The starting design is a 93-residue minibinder that sits along an exposed strand of its target, an acyl-CoA thioesterase from Bradymonadales.

The target sequence is: MNASNPFSTTLRVRGYELDVFGHVNNAVYLNYFEHCRWEAFGQLGGDVRKSDAQMVVRKLSVEYMAAAFLFDEIEVSLWIERLGRTSATFGQSLRRVADGQVLATAEFVMVTIDASGRPVEVPQWLREQHQA

The starting binder is: GPPVYRLTIEVDPARGTIAPSLTFTDEAASLLLGSGPRDDATIRRKAEAGASIVATVEYVLERSAAGDPERRAILRSQAEEQADQLLARLRRH

Predicted starting complex, target first:
Amino acid sequence: MNASNPFSTTLRVRGYELDVFGHVNNAVYLNYFEHCRWEAFGQLGGDVRKSDAQMVVRKLSVEYMAAAFLFDEIEVSLWIERLGRTSATFGQSLRRVADGQVLATAEFVMVTIDASGRPVEVPQWLREQHQA
Amino acid sequence: GPPVYRLTIEVDPARGTIAPSLTFTDEAASLLLGSGPRDDATIRRKAEAGASIVATVEYVLERSAAGDPERRAILRSQAEEQADQLLARLRRH
């Protein structure tokens, strides 16, 4: 899972995601990025509901490039930039399907923690996706 | 086209710090932070950037997973201060 072969999912912009100007609020893009991560975890990581460990955000960088509009079809992509022992750096992008316009790109630095908040090793499936 | 702006937020729960930063493209910086003409599109982009800063700070705070209520309160207080400083930069014009 890298930038040339990312995990991707598609969603359609909903009316309640718009601001008064008819644009998707830029902050909603963060929810689109997160939706993609949950879809990937669910499809590749086994039963996430049974895990005591969770990944939390330590750094977020987002480049906002273009607006999204009602009913736009958005392809959200996810890839692994780097893995440490307890950390994962994900790259992500939003692209409008109709015209190929990149709407935003992002980098998320996340750390795996246990129930007490202590860093623990990243899930093995992430290592397999990174090495494959 | 080039990005309108980049928003970066880093959290260090162990040190109790949250550090948001906002970078514009040269064109956007000239329009939004400089002395260039004010028009409806520019005002709207400033408002959107300001709302994005606040929402992104909240997003990161909620997902940085401070299980300790006291540490979370420290992070929130610093996040609010940092966000206010960024918003003041946007509103100067």

The binder's first strand pairs with the target's backbone from Arg58 to Tyr64. Its second helix lies alongside, reaching target Phe21 and His23 at one end and Leu30, Glu34 and Arg37 toward the other. All structures and binding outcomes here are computational predictions, untested by experiment. Each step mutates the binder and is compared with the current lead, the best design so far.

What happens with P3L+A65W, in two of the binder's loops? Predicted binding is essentially unchanged, and the starting design stays. Trp65 keeps alanine's contact with target Val56, reaches Ile113 and Pro119, and hydrogen bonds to the backbone of Gly117. Leu3, however, only grazes the target, whereas proline rested against its Glu63 and Met65. Gains and losses may cancel.

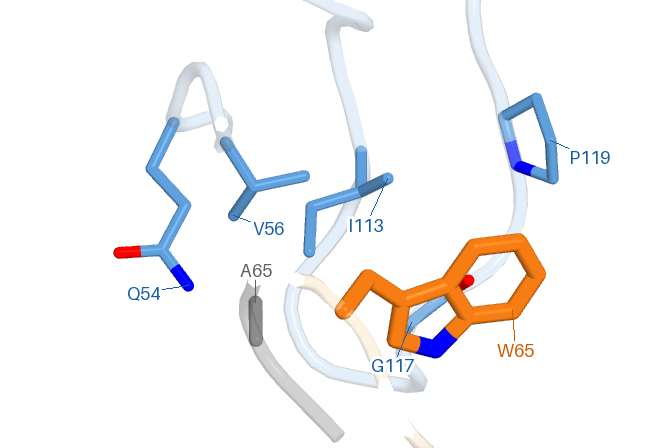
A65W beside target Val56, Ile113, Gly117 and Pro119, with the old side chain in gray, the new one in orange and target residues in blue. Each close-up shows one of several predicted models, with close polar atoms joined by dashes; a bond that most other predictions lack is treated as absent in the text.

How does R6K+Y59L fare, with one mutation in the first strand and one in the second helix? Predicted binding is greatly reduced, and the complex cannot be modelled with confidence. Binder Arg6 had formed a salt bridge with target Glu63, while Tyr59 lay against target Leu30 and hydrogen bonded to Glu34 and Arg37. Lysine keeps a positive charge but leucine cannot make those hydrogen bonds, so Y59L is the likelier cause.

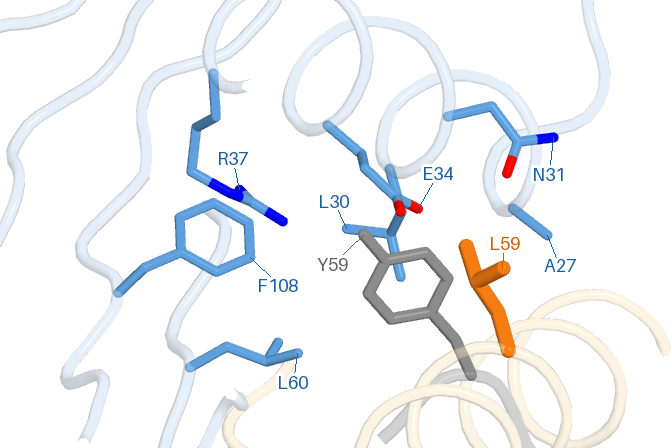
Y59L among target residues including Leu30, Glu34 and Arg37.

What about I9F+E48D+R63Y, across the same strand and helix? It underperforms in silico. Binder Phe9 keeps the backbone pairing with target Leu60, but the shorter Asp48 loses the hydrogen bond to target His23 while staying near the like-charged Asp19. Binder Tyr63 replaces a salt bridge to target Glu34 with a hydrogen bond. Either polar change could contribute.

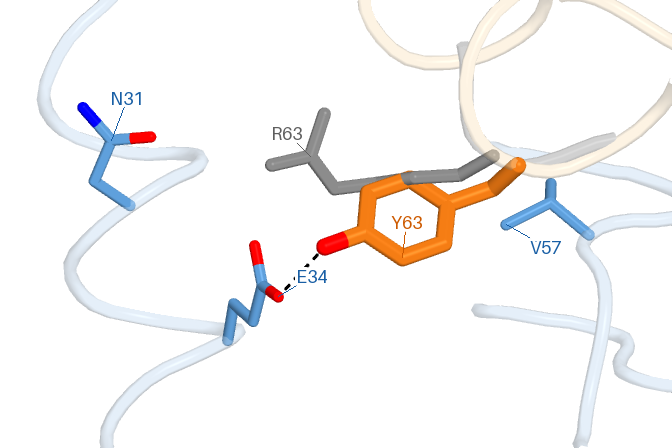
R63Y with target Asn31, Glu34 and Val57.

How do the aromatic side chains of L7F+R44W suit the site? They are predicted to weaken binding. In the binder's strand, Phe7 preserves the backbone bond to target Val62. In its helix, Trp44 keeps arginine's contact with target Phe21, adds Ala67 and hydrogen bonds to His23. Meanwhile, binder Glu48 loses its own bond to His23 and Ser64 its bond to target Arg58, so the larger rings may disturb the fit.

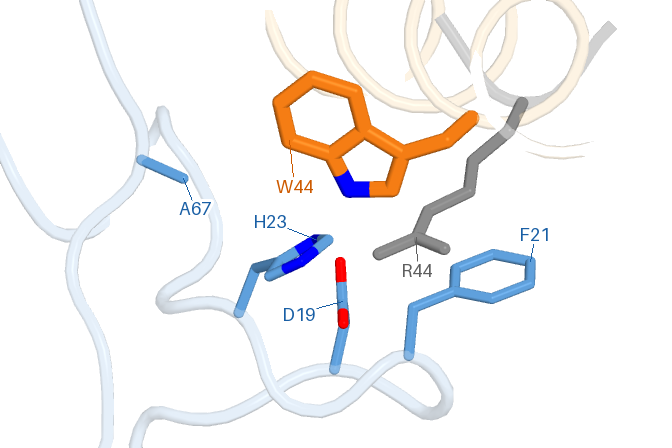
R44W with target Asp19, Phe21, His23 and Ala67.

Where does L7H+V60E+S64I leave the design? Predicted affinity is far lower, with no reliable bound structure to inspect. Binder Val60, in the second helix, had nestled against target Val57 and Leu60, and a charged glutamate would plausibly be costly in that greasy spot. Strand residue Leu7 and loop residue Ser64 both took part in backbone hydrogen bonds with the target, and their replacements may matter too.

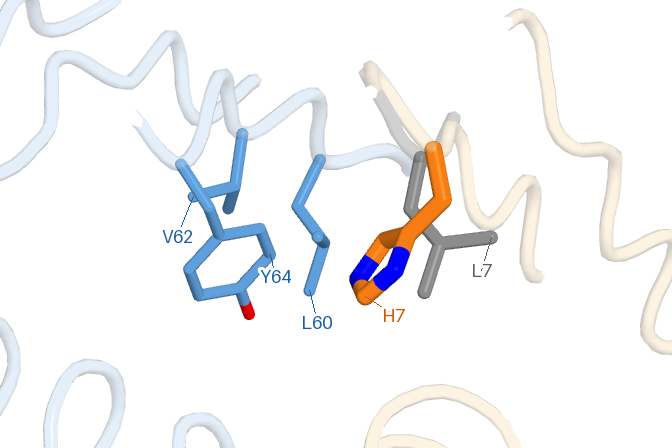
L7H with target Leu60, Val62 and Tyr64.

What comes of Y5W+E10A+S64A? Predicted binding is reduced. In the binder's strand, Trp5 still pairs with and leans on target Tyr64 but loses tyrosine's hydrogen bond to Asn26. Ala10 still touches target Lys59, though without a negative charge to complement it. In the binder's loop, Ala64 lacks the bond to target Arg58. Each mutation removes a polar group, and their costs cannot be separated.

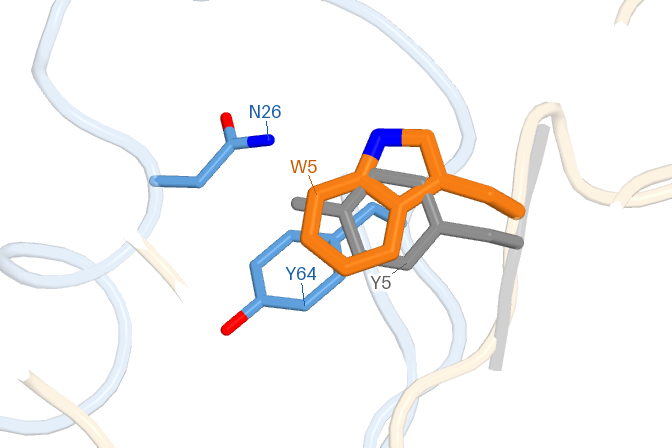
Y5W with target Asn26 and Tyr64.

What does P20M do in the binder's second strand? It is predicted to strengthen binding and becomes the current lead. Neither proline nor methionine has a lasting contact with the target here, but the binder's helix gains some: Arg44 with target His23, Ala55 with Ala27, and Thr56 with Leu60. Proline lacks the backbone NH used in strand pairing, so replacing it may steady the fold and seat the helix better.

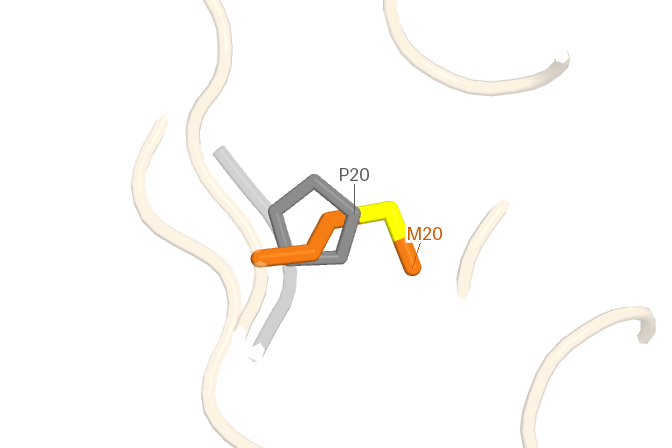
P20M, with no target residue close enough to be drawn.

How does R63Y behave alone on this lead? Predicted affinity is lower. Binder Tyr63 retains the backbone bond and side-chain contact with target Val57, but again offers Glu34 a hydrogen bond in place of a salt bridge. Neighbouring binder Ser64 loses its bond to target Arg58. A long, neutral ring seems to suit the end of this helix less well than flexible, positive arginine.

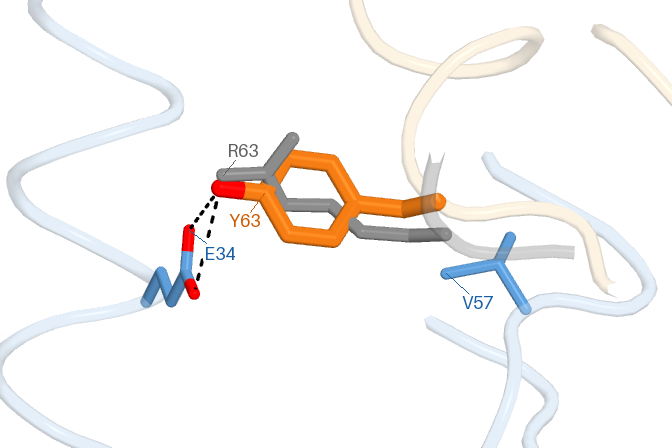
R63Y with target Glu34 and Val57.

And R63H+Q78R? Predicted binding is improved, making this the current lead. Binder His63 also trades the salt bridge for a hydrogen bond to target Glu34, so losing that bridge need not be decisive, and the smaller ring may fit better than tyrosine. Position 78, in the binder's third helix, stays clear of the target, though binder Pro2 now meets target Ala66. Either mutation could account for the gain.

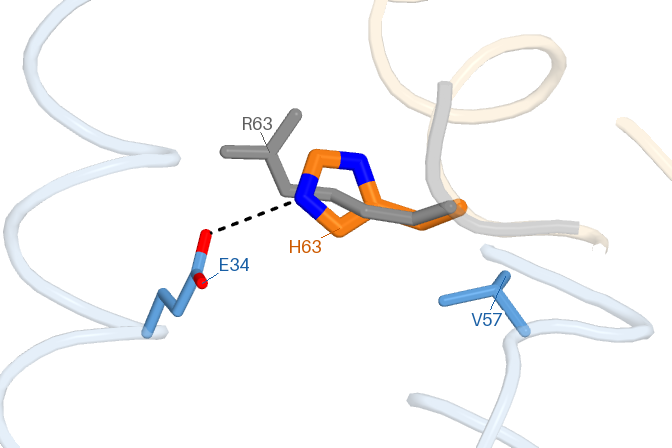
R63H with target Glu34 and Val57.

What follows from V4L+A66I, in the binder's loops? The pair is predicted to weaken binding. Leu4 keeps valine's contact with target Met65 and adds a backbone bond to Tyr64, while binder position 66 makes no regular contact before or after. Further along, binder Val11 and Pro13 lose side-chain contact with target Arg58. Tightening one end of the strand may loosen the other.

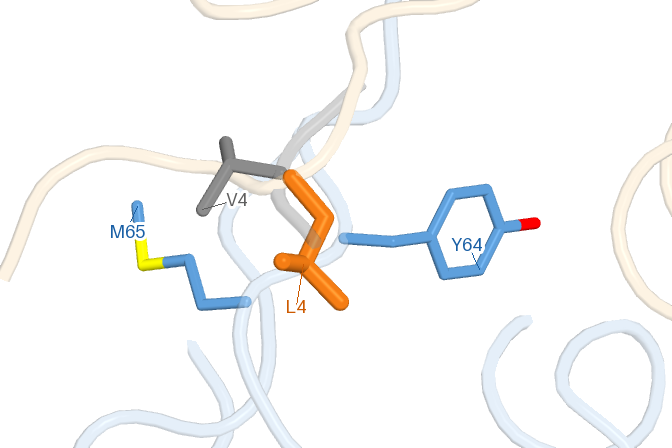
V4L with target Tyr64 and Met65.

Does I9V alone make a difference? Predicted binding is about the same, so the lead keeps isoleucine. Both residues are branched, favor strands and make the same backbone bond with target Leu60. That bond does not use the side chain, which probably explains why trimming a methyl group matters little.

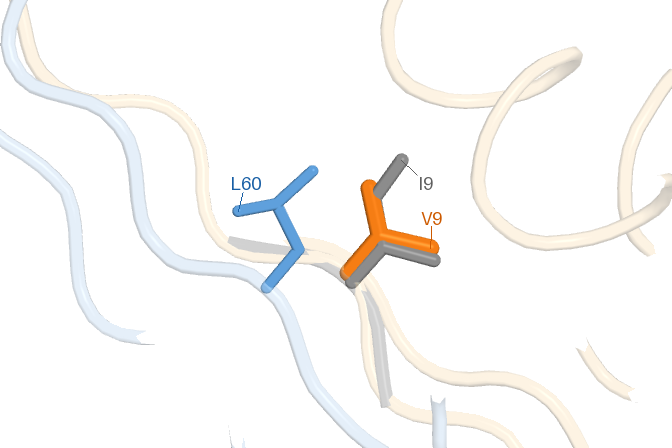
I9V with target Leu60.

How does the second helix take E48I+Y59K? The design underperforms badly in silico. Binder Ile48 removes a negative charge near target Asp19 and touches Phe21, but gives up the hydrogen bond to His23. Binder Lys59 still reaches target Leu30 and bonds to Asn31, yet loses the links to Glu34 and Arg37. A positive charge near Arg37 may be a poor substitute for tyrosine's hydroxyl, which can both donate and accept hydrogen bonds.

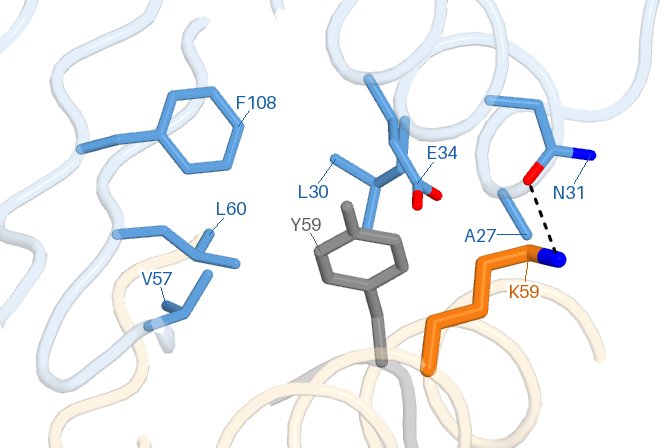
Y59K among target residues including Leu30, Asn31, Glu34 and Arg37.

What is the effect of Y5R+E48N? Predicted affinity is much lower. Binder Arg5 keeps the backbone pairing with target Tyr64, but loses both the ring contact and the hydrogen bond to Asn26. Nearby, binder Arg6 loses its packing against target Glu63. Binder Asn48 bonds to target Asp19 instead of His23, which looks chemically reasonable and makes the missing tyrosine the stronger suspect.

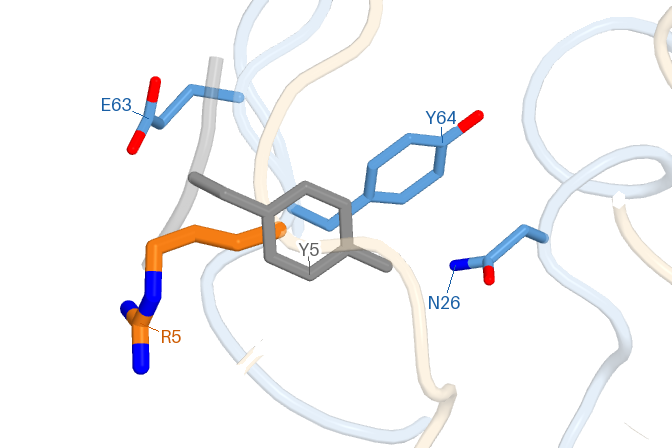
Y5R with target Asn26, Glu63 and Tyr64.

What does I9V+A49I+H63R bring? It outperforms the current lead in silico and takes its place. Binder Arg63 restores the salt bridge to target Glu34, and Tyr59 gains contact with target Leu60. Val9 keeps its backbone pairing, while position 49 in the binder's helix has no persistent target contact as alanine or isoleucine. Since I9V alone changed little, the restored charge or an indirect effect of Ile49 is the likelier source.

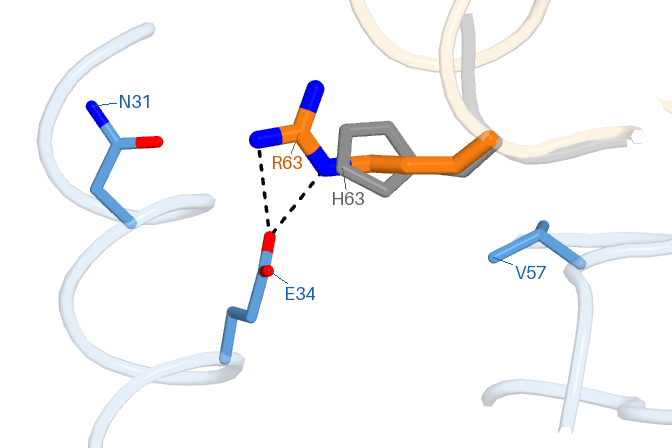
H63R with target Asn31, Glu34 and Val57.

How about P2E+G16L+A28M? Predicted binding is effectively unchanged, and the mutations are not kept. Near the binder's N-terminus, Glu2 gives up proline's contact with target Ala66 and just brushes Met65. Positions 16 and 28, in the binder's second strand and first helix, remain off the interface. The contact made by Pro2 appears dispensable.

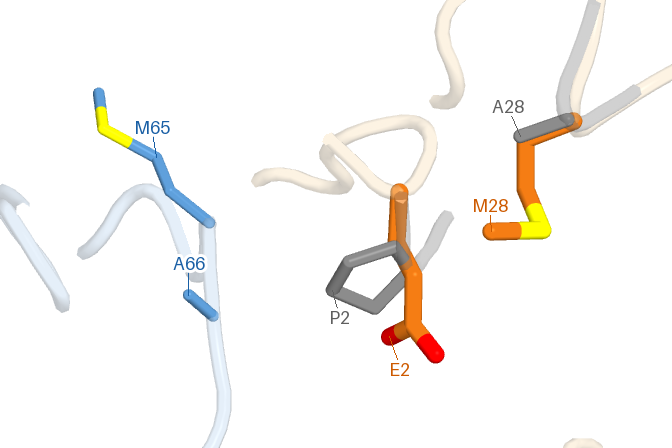
P2E and A28M, shown with target Met65 and Ala66.

What happens with P13G+R44E+V60L? Predicted binding is reduced. In the binder's loop, Gly13 loses proline's contact with target Arg58. Binder Glu44 still touches target Phe21, but drops arginine's hydrogen bonds to that residue's backbone and to His23, and brings negative charge toward the Asp19 loop. Leucine at binder position 60 touches target Val57 as well as Leu60, apparently without making up for those losses.

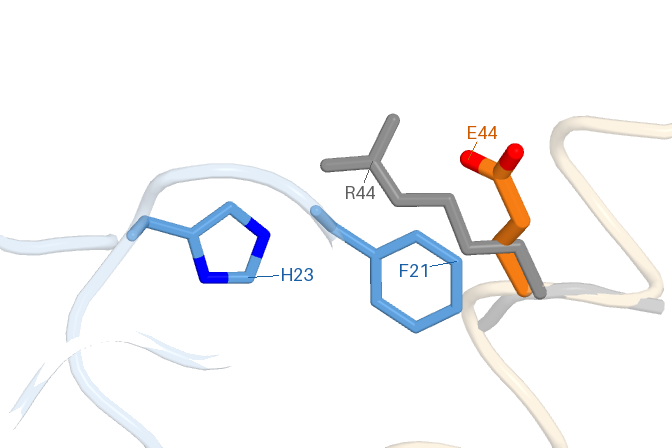
R44E with target Phe21 and His23.

How does L7W+T56I+Y59M compare? It is predicted to weaken binding sharply. Binder Trp7 keeps the backbone bond to target Val62, and Ile56 stays against target Leu30 while exchanging Leu60 for Ala27. Binder Met59 also touches Leu30, but loses Leu60 and the hydrogen bonds to Glu34 and Arg37. Hydrophobic contact alone seems unable to replace tyrosine, though the other mutations may share responsibility.

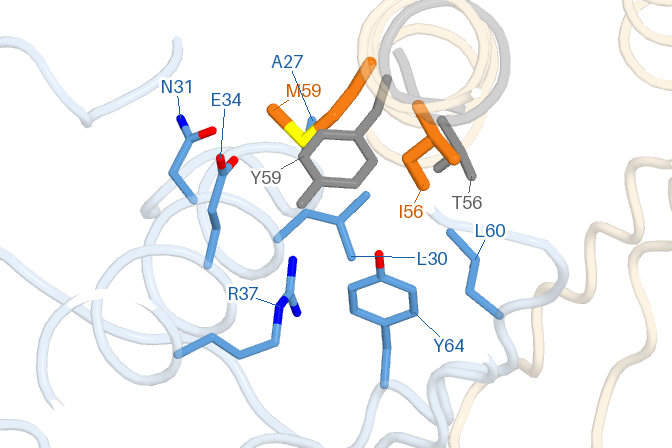
Y59M and T56I among target residues including Ala27, Leu30, Glu34, Arg37 and Leu60.

The best design overall carries I9V+P20M+A49I+Q78R, with position 63 back to its original arginine. It has a confidently modelled interface and far higher predicted affinity than the start. Of the retained mutations, only position 9 touches the target, and it pairs through its backbone, so the improvement probably comes from better support for the existing binding surface.

The final sequence is: GPPVYRLTVEVDPARGTIAMSLTFTDEAASLLLGSGPRDDATIRRKAEIGASIVATVEYVLERSAAGDPERRAILRSRAEEQADQLLARLRRH

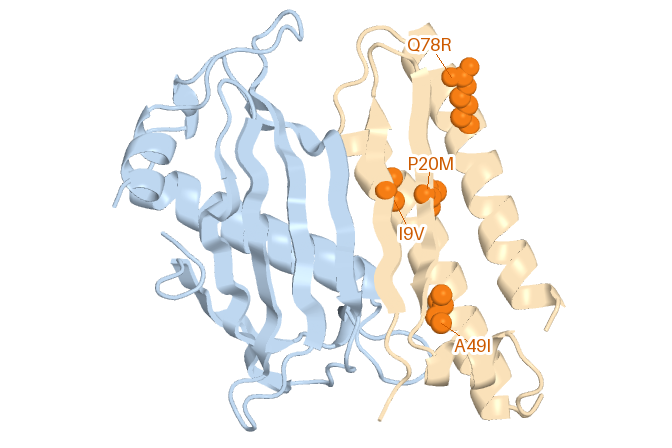
The final complex, with the target in pale blue, the binder in pale orange and side chains that differ from the start as orange spheres.

For this target, the predictions favor a binder strand paired along target Arg58 to Tyr64, with a helix beside it. On the strand, they favor Tyr5 for its ring against target Tyr64 and its hydrogen bond to Asn26, Arg6 opposite target Glu63, and modest aliphatic side chains at positions 7 and 9. On the helix, they favor Tyr59, which joins hydrophobic contact at target Leu30 and Leu60 with hydrogen bonds to Glu34 and Arg37. Every design replacing it fares far worse in silico, although none changes it alone.

Around that tyrosine, the models prefer a small hydrophobic residue at binder position 60, arginine or possibly histidine at 63 facing target Glu34, and Arg44 at the target's Phe21 and His23. Binder Glu48 survives despite its proximity to target Asp19. The predictions argue against proline at binder position 20 and tyrosine at 63 and, less directly because they come from combined mutations, against rings at 7, negative charge at 44 or 60, and giving up polar bonds for extra hydrophobic bulk.